A leucine on a strand of the PqqD family protein from an unclassified Sphingomonas lies at the heart of this binding site, among other hydrophobic side chains and several acidic ones. The binder is a nanobody, and both chains are numbered sequentially as shown, not by an antibody scheme.

The target sequence: MSDKVYRASEGVIFSEVEGETILLDTDSDKAFGLDAVAAHIWGLLQGDGKTRAQLIDAITQFYAVDRQLAGNDLDTLLDHLVDKKLVVCQLS

The starting nanobody: QVQLQESGGGLVQPGGSLRLSCAASGSTSPPYIMGWYRQVPGKERELVATIFLNGNPYFADSARGRFTISRGNAKNTVYLQMNNLKPEDTAVYYCWSVLRGGGLVSTWGQGTQVTVSS

Computed backbone of the complex, before any changes:
Amino acid sequence: MSDKVYRASEGVIFSEVEGETILLDTDSDKAFGLDAVAAHIWGLLQGDGKTRAQLIDAITQFYAVDRQLAGNDLDTLLDHLVDKKLVVCQLS
Amino acid sequence: QVQLQESGGGLVQPGGSLRLSCAASGSTSPPYIMGWYRQVPGKERELVATIFLNGNPYFADSARGRFTISRGNAKNTVYLQMNNLKPEDTAVYYCWSVLRGGGLVSTWGQGTQVTVSS
Repeated sequence: MSDKVYRASEGVIFSEVEGETILLDTDSDKAFGLDAVAAHIWGLLQGDGKTRAQLIDAITQFYAVDRQLAGNDLDTLLDHLVDKKLVVCQLS
Repeated sequence: QVQLQESGGGLVQPGGSLRLSCAASGSTSPPYIMGWYRQVPGKERELVATIFLNGNPYFADSARGRFTISRGNAKNTVYLQMNNLKPEDTAVYYCWSVLRGGGLVSTWGQGTQVTVSS
């Protein structure tokens, strides 16, 4: 069975500006702001990316939250980021 | 209402230089991102360079190495220094910014013509 790997899209640049993480999609000219939790996850999606399980592990280690709650919130965020084309999802 | 005013465009010979300036007015705080796009008639606008409020720049491949970008001390002005200009740099250059606050609304300037011709 192949796992899905999520990673940041190549055309998205970003910087931390006054405590916020601001993304710019250089293909669409649109900017997006990430809250602290989303910015943390965005950091995990750099480079080779992560599977859903790896992301949940990292979240529950950092935030001390229930795995099912973390998974539900993560799925909502990933669906949003994939819909906005800021994140890509591929079978490994 | 934030308004962007460009200046510094003009006619220059190949190999020459121009410095574009853009000022953001009508806001109490500087934009998160300022930058430059260009458009040749009949083609889509393309990114040239951007700079975040913290000074972190980005350049398209066509600009890297020849252009530099900076913000003024008050961070509400952006400058594009264009060196070693080529005929293919001929375009209307648009200042562009992303405002602070919710929605991250972008704003475009009116454009300034740059013509590189012998």

All structures and binding effects here are computed, and only experiments could confirm them. Each trial is compared with the parent sequence, the best design up to that point.

The first trial changes binder tyrosine 32 to threonine in CDR1 and leucine 104 to isoleucine in CDR3, and is predicted to be deleterious. Thr32 still touches the target's Val17 and Ile22 but loses the tyrosine's hydrogen bond to Glu20. Ile104 keeps target Ala31 and Phe32 and adds Gly33. The lost bond may matter, but neither substitution is tested alone.

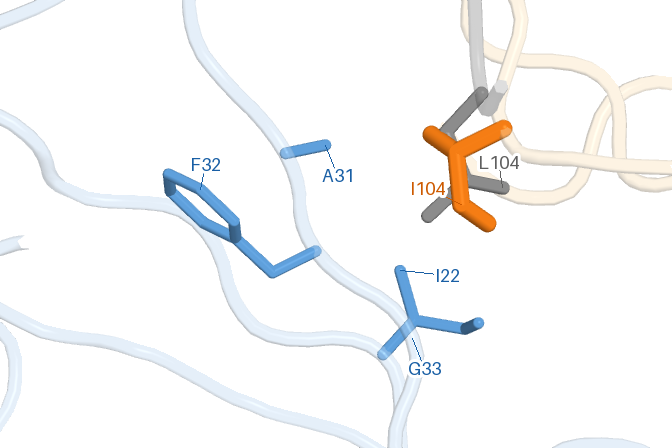
Leucine 104 to isoleucine, with the old side chain gray, the new one orange, and target Ile22, Ala31, Phe32 and Gly33 blue. Only one of the repeated predictions is pictured each time, with dashes for its possible hydrogen bonds; the description keeps to bonds found in a majority of the models.

Changing isoleucine 33 to methionine in CDR1 and leucine 53 to tyrosine in CDR2 is far inferior by the score. In the parent sequence, Ile33 rests on target Leu24, and Leu53 on target Val17 and Glu18. The variant cannot be placed reliably, so its contacts offer no explanation.

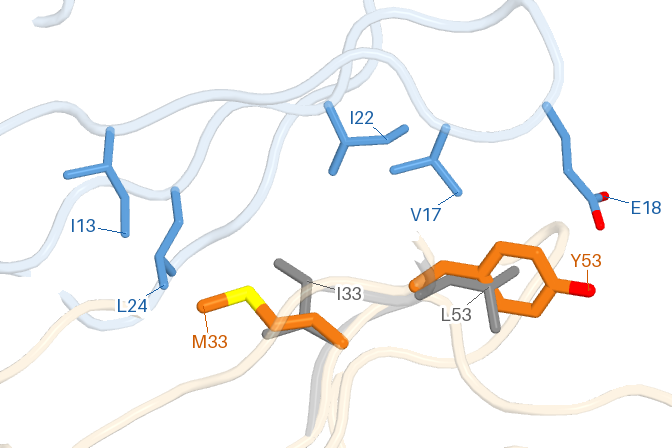
Leucine 53 to tyrosine and isoleucine 33 to methionine, overlaid on the earlier pose near target Val17, Glu18 and Leu24.

Isoleucine 33 to leucine is predicted to be neutral. Leu33 keeps the contact with target Leu24, although binder Thr50 loses its own. A similar aliphatic group apparently serves as well, and the starting design remains the parent sequence.

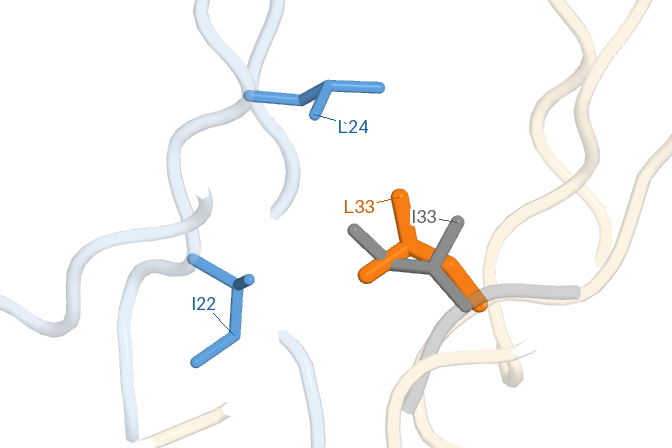
Isoleucine 33 to leucine beside target Ile22 and Leu24.

Proline 30 to valine, in CDR1, is predicted to be beneficial and is carried forward. Neither residue touches the target steadily, so the effect may be indirect, perhaps through freeing the loop from proline's backbone constraint. Among other shifts, binder Arg100 moves its salt bridge from target Glu18 to Glu20, and binder Trp96 reaches target Asp29.

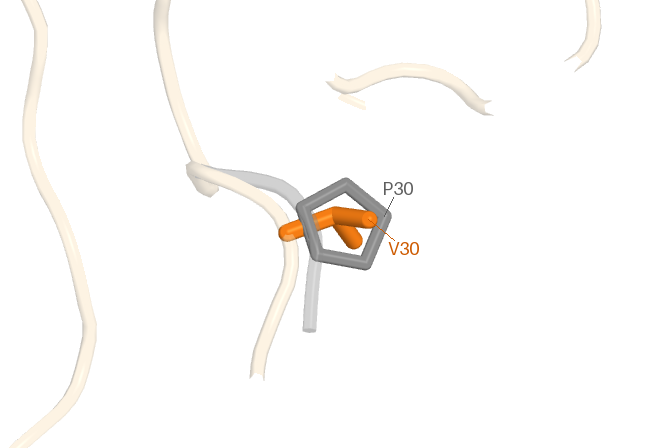
Proline 30 to valine, with no target residue close enough to draw.

In CDR2, phenylalanine 52 to tryptophan scores level with the new parent sequence and is not kept. Both rings cover target Ile13, Phe14, Ser15 and Ile22, with tryptophan exchanging Val17 for Leu24. This largely hydrophobic patch seems to accept a bigger ring without rewarding it.

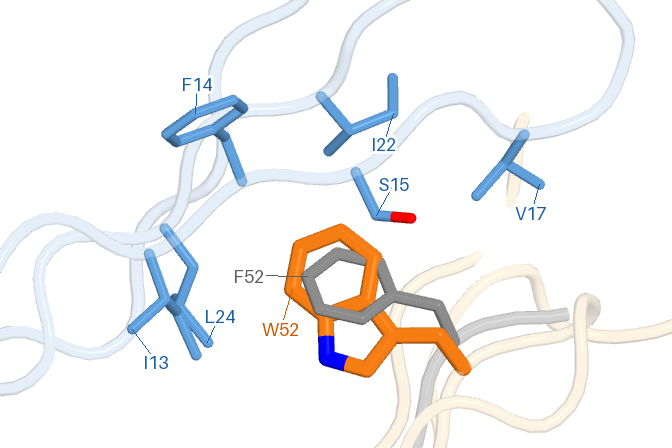
Phenylalanine 52 to tryptophan among target Ile13, Phe14, Ser15, Val17, Ile22 and Leu24.

Tyrosine 32 to lysine is superior by the score and joins Val30 in the parent sequence. The tyrosine lies against target Val17, Glu18 and Ile22 and hydrogen bonds to Glu20, whereas the lysine keeps Ile22 and forms a salt bridge with Glu18. Lysine plausibly suits this boundary because its methylene chain can cover a hydrophobic residue while its charged tip reaches an acid.

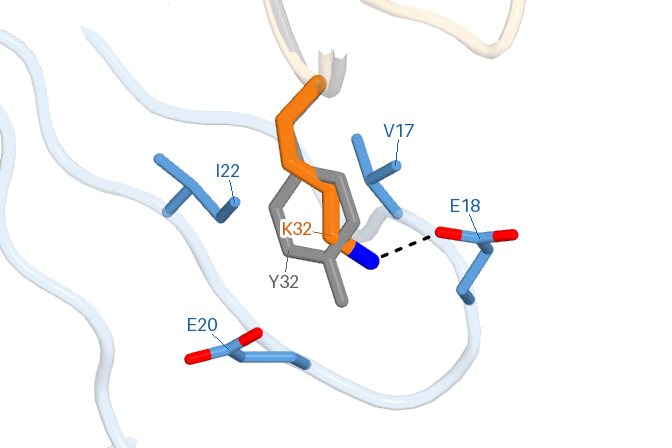
Tyrosine 32 to lysine near target Val17, Glu18, Glu20 and Ile22.

Valine 98 to threonine, in CDR3, is predicted to be strongly deleterious. Valine sits against target Ala31, which threonine only grazes. The two side chains are nearly the same shape, so the likely cost is putting a hydroxyl, which must give up water, where a methyl meets a nonpolar surface.

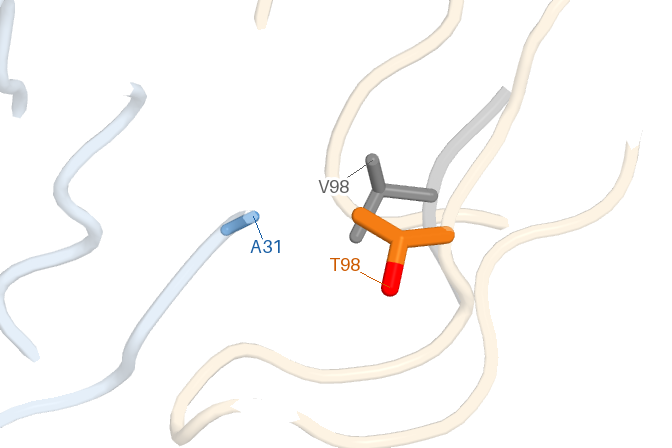
Valine 98 to threonine beside target Ala31.

Also in CDR3, tryptophan 96 to tyrosine is predicted to be neutral. Tyr96 preserves the packing against target Leu24 and Asp29 and adds a hydrogen bond to the Asp29 backbone. An added bond need not help, since it may simply replace one to water. Tryptophan stays.

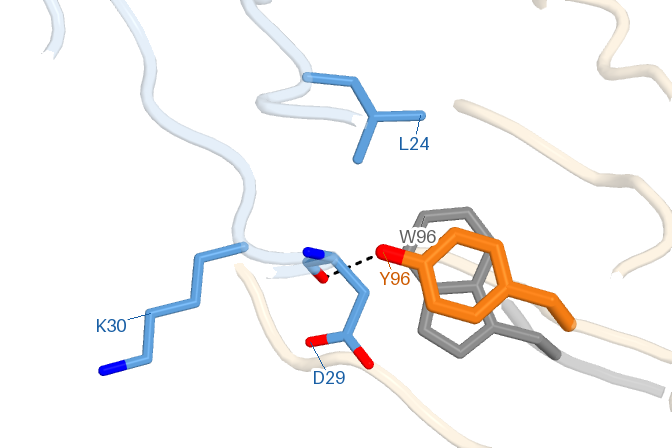
Tryptophan 96 to tyrosine near target Leu24, Asp29 and Lys30.

Asparagine 54 to aspartate, in CDR2, leaves the score about unchanged and is not adopted. Both residues hydrogen bond to target Ser15. Aspartate, which lacks the amide donor, loses the bond to the backbone of target Glu16 and leans on Val17 instead.

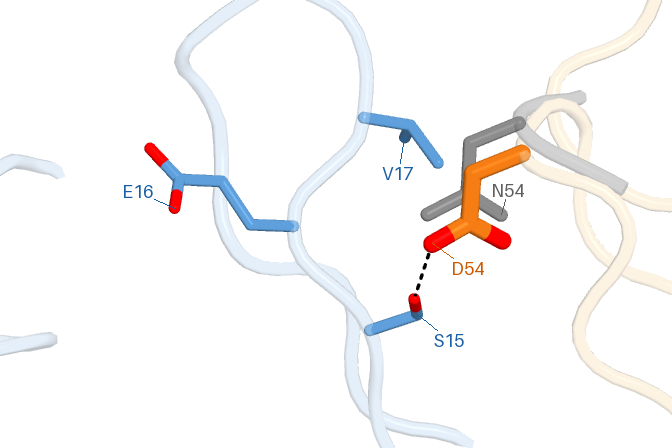
Asparagine 54 to aspartate near target Ser15, Glu16 and Val17.

Combining phenylalanine 52 to histidine with asparagine 54 to lysine is predicted to be strongly deleterious, and no dependable complex emerges. A smaller, more polar ring replaces the one covering target Ile13 and Phe14, while a long cation replaces the amide bonded to target Ser15 and Glu16. Either or both could be responsible.

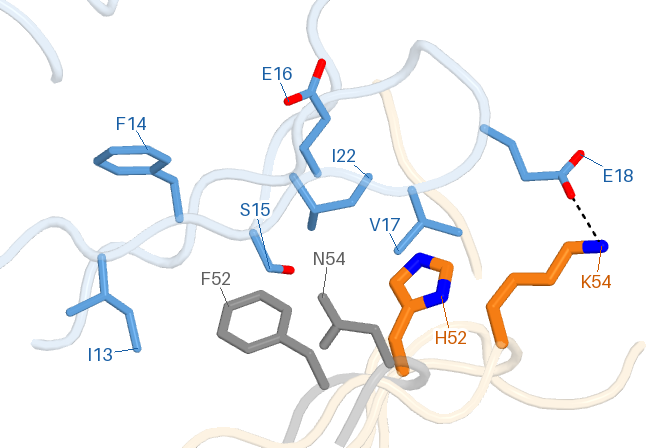
Phenylalanine 52 to histidine and asparagine 54 to lysine, with target Ile13 through Glu18 and Ile22.

Phenylalanine 52 to threonine, made alone, is far inferior by the score. Again the binding geometry is uncertain, but here a single position accounts for the loss. Since tryptophan is tolerated, a reasonable inference is that the target patch around Ile13, Phe14 and Ile22 needs a broad hydrophobic face, which threonine cannot supply.

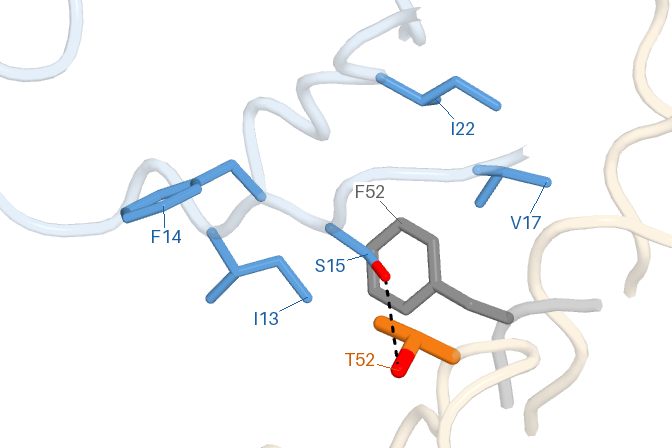
Phenylalanine 52 to threonine with target Ile13, Phe14, Ser15, Val17 and Ile22.

The next trial pairs threonine 50 to valine with leucine 53 to glycine, both in CDR2, and is predicted to be beneficial. Both enter the parent sequence. Val50 meets target Leu24 as threonine does, but with a wholly nonpolar side chain. Gly53 gives up leucine's packing against target Val17 and Glu18, only brushing Val17, while binder Lys32 gains contact with that valine and a salt bridge to target Glu20. A better hydrophobic match or extra room for the lysine could explain the gain, but the trial cannot separate them.

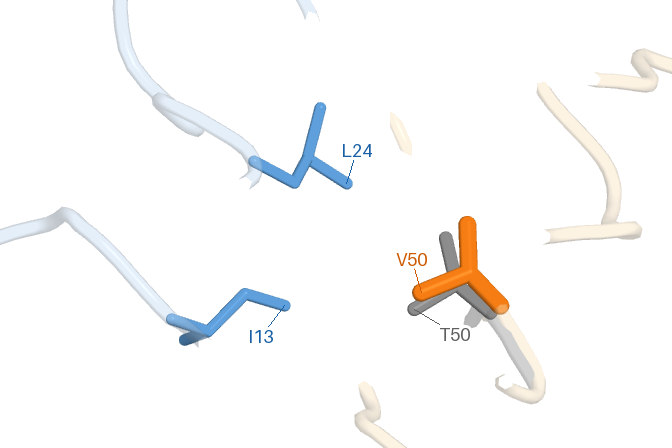
Threonine 50 to valine near target Ile13 and Leu24.

Isoleucine 33 to glutamate is predicted to be strongly deleterious. Ile33 now touches both Ile22 and Leu24 of the target, and glutamate retains only Ile22. Its binder neighbor Lys32 also loses target Ile22 and the Glu20 salt bridge. With leucine tolerated earlier, the probable trouble is a negative charge on a hydrophobic surface bordered by acids.

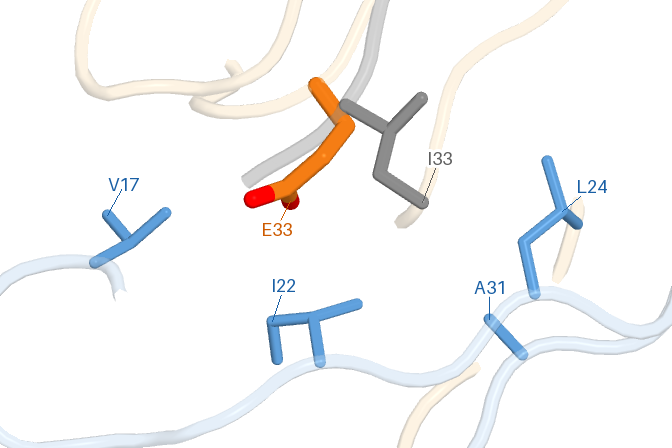
Isoleucine 33 to glutamate among target Val17, Ile22, Leu24 and Ala31.

Asparagine 54 to aspartate, repeated on the current parent sequence, is again predicted to be neutral. The hydrogen bond to target Ser15 survives, while the backbone bond to Glu16 gives way to simple packing. Asparagine stays, though its backbone bond appears dispensable.

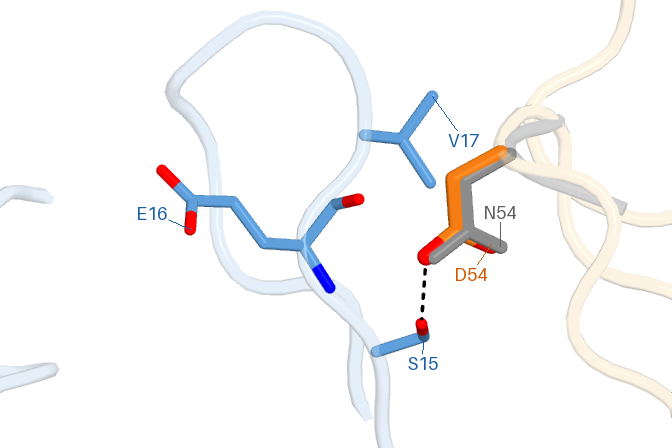
Asparagine 54 to aspartate beside target Ser15, Glu16 and Val17.

Serine 29 to lysine, in CDR1, is neither superior nor inferior by the score and is set aside. Neither side chain holds a lasting target contact, although binder Lys32 gains a hydrogen bond to the backbone of target Val17. Positive charge without a partner seems to add little.

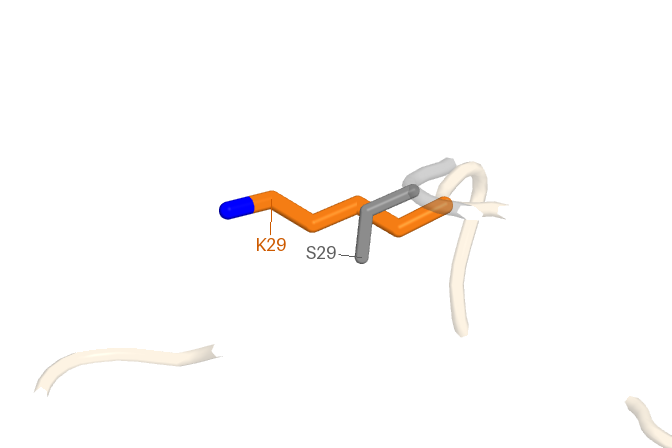
Serine 29 to lysine, with no target residue near enough to show.

Tryptophan 96 to isoleucine is predicted to be neutral and is not retained. The smaller residue loses target Leu24 and scarcely reaches Asp29. Meanwhile binder Tyr37 and Ser106 gain hydrogen bonds to the target backbone at Thr26 and Asp29, respectively, which may compensate.

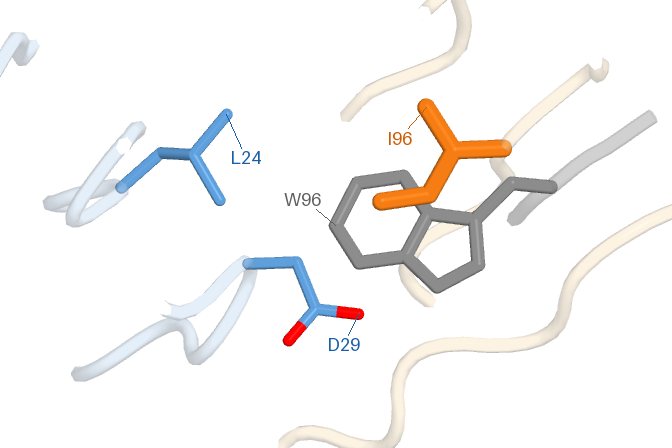
Tryptophan 96 to isoleucine near target Leu24 and Asp29.

Phenylalanine 52 to tryptophan together with arginine 100 to methionine, in CDR3, is far inferior by the score. Trp52 keeps the phenylalanine's contacts and adds target Val17, but Met100 cannot form arginine's salt bridge to target Glu20. Binder Lys32 and Ile33 also lose hydrophobic packing. Suspicion falls on the missing arginine because Trp52 alone is neutral, although that result comes from an earlier parent sequence.

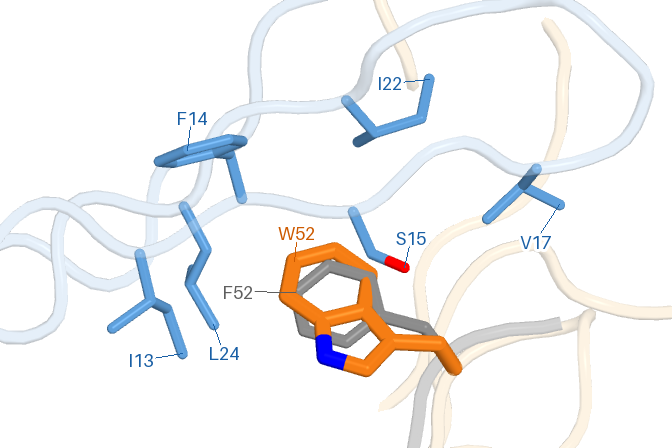
Phenylalanine 52 to tryptophan with target Ile13, Phe14, Ser15, Val17, Ile22 and Leu24.

The best design overall carries proline 30 to valine, tyrosine 32 to lysine, threonine 50 to valine and leucine 53 to glycine. It is far superior to the start by the score, and its interface is modelled with confidence.

Its sequence: QVQLQESGGGLVQPGGSLRLSCAASGSTSVPKIMGWYRQVPGKERELVAVIFGNGNPYFADSARGRFTISRGNAKNTVYLQMNNLKPEDTAVYYCWSVLRGGGLVSTWGQGTQVTVSS

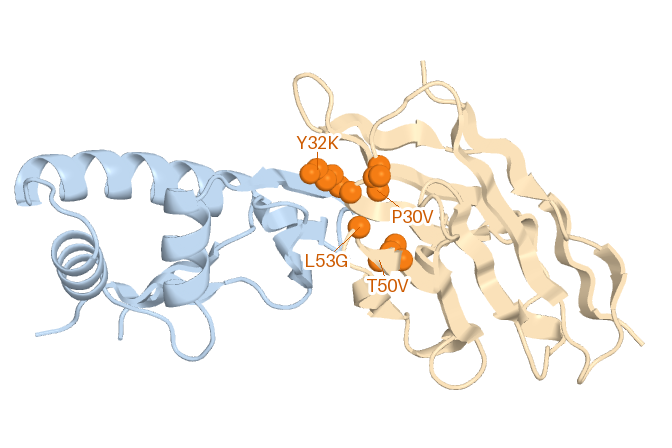
The final complex, with the target pale blue, the binder pale orange and the side chains that differ from the start as orange spheres.

Against this target, the predictions favor a binder that covers the hydrophobic strands and offers cations to the neighboring acids. That means a large aromatic at position 52 over target Ile13, Phe14 and Ile22, an aliphatic residue at 33 on target Ile22 and Leu24, and valine at 98 against target Ala31. Lysine at 32, and probably arginine at 100, suit target Glu18 and Glu20. Valine at 50 and glycine at 53 are favored as a pair, and valine at 30 appears to help indirectly. Position 54 can reach target Ser15 with asparagine or aspartate, and position 96 accepts tryptophan, tyrosine or isoleucine. The predictions argue most clearly against a small polar residue at 52, a negative charge at 33 and a hydroxyl at 98.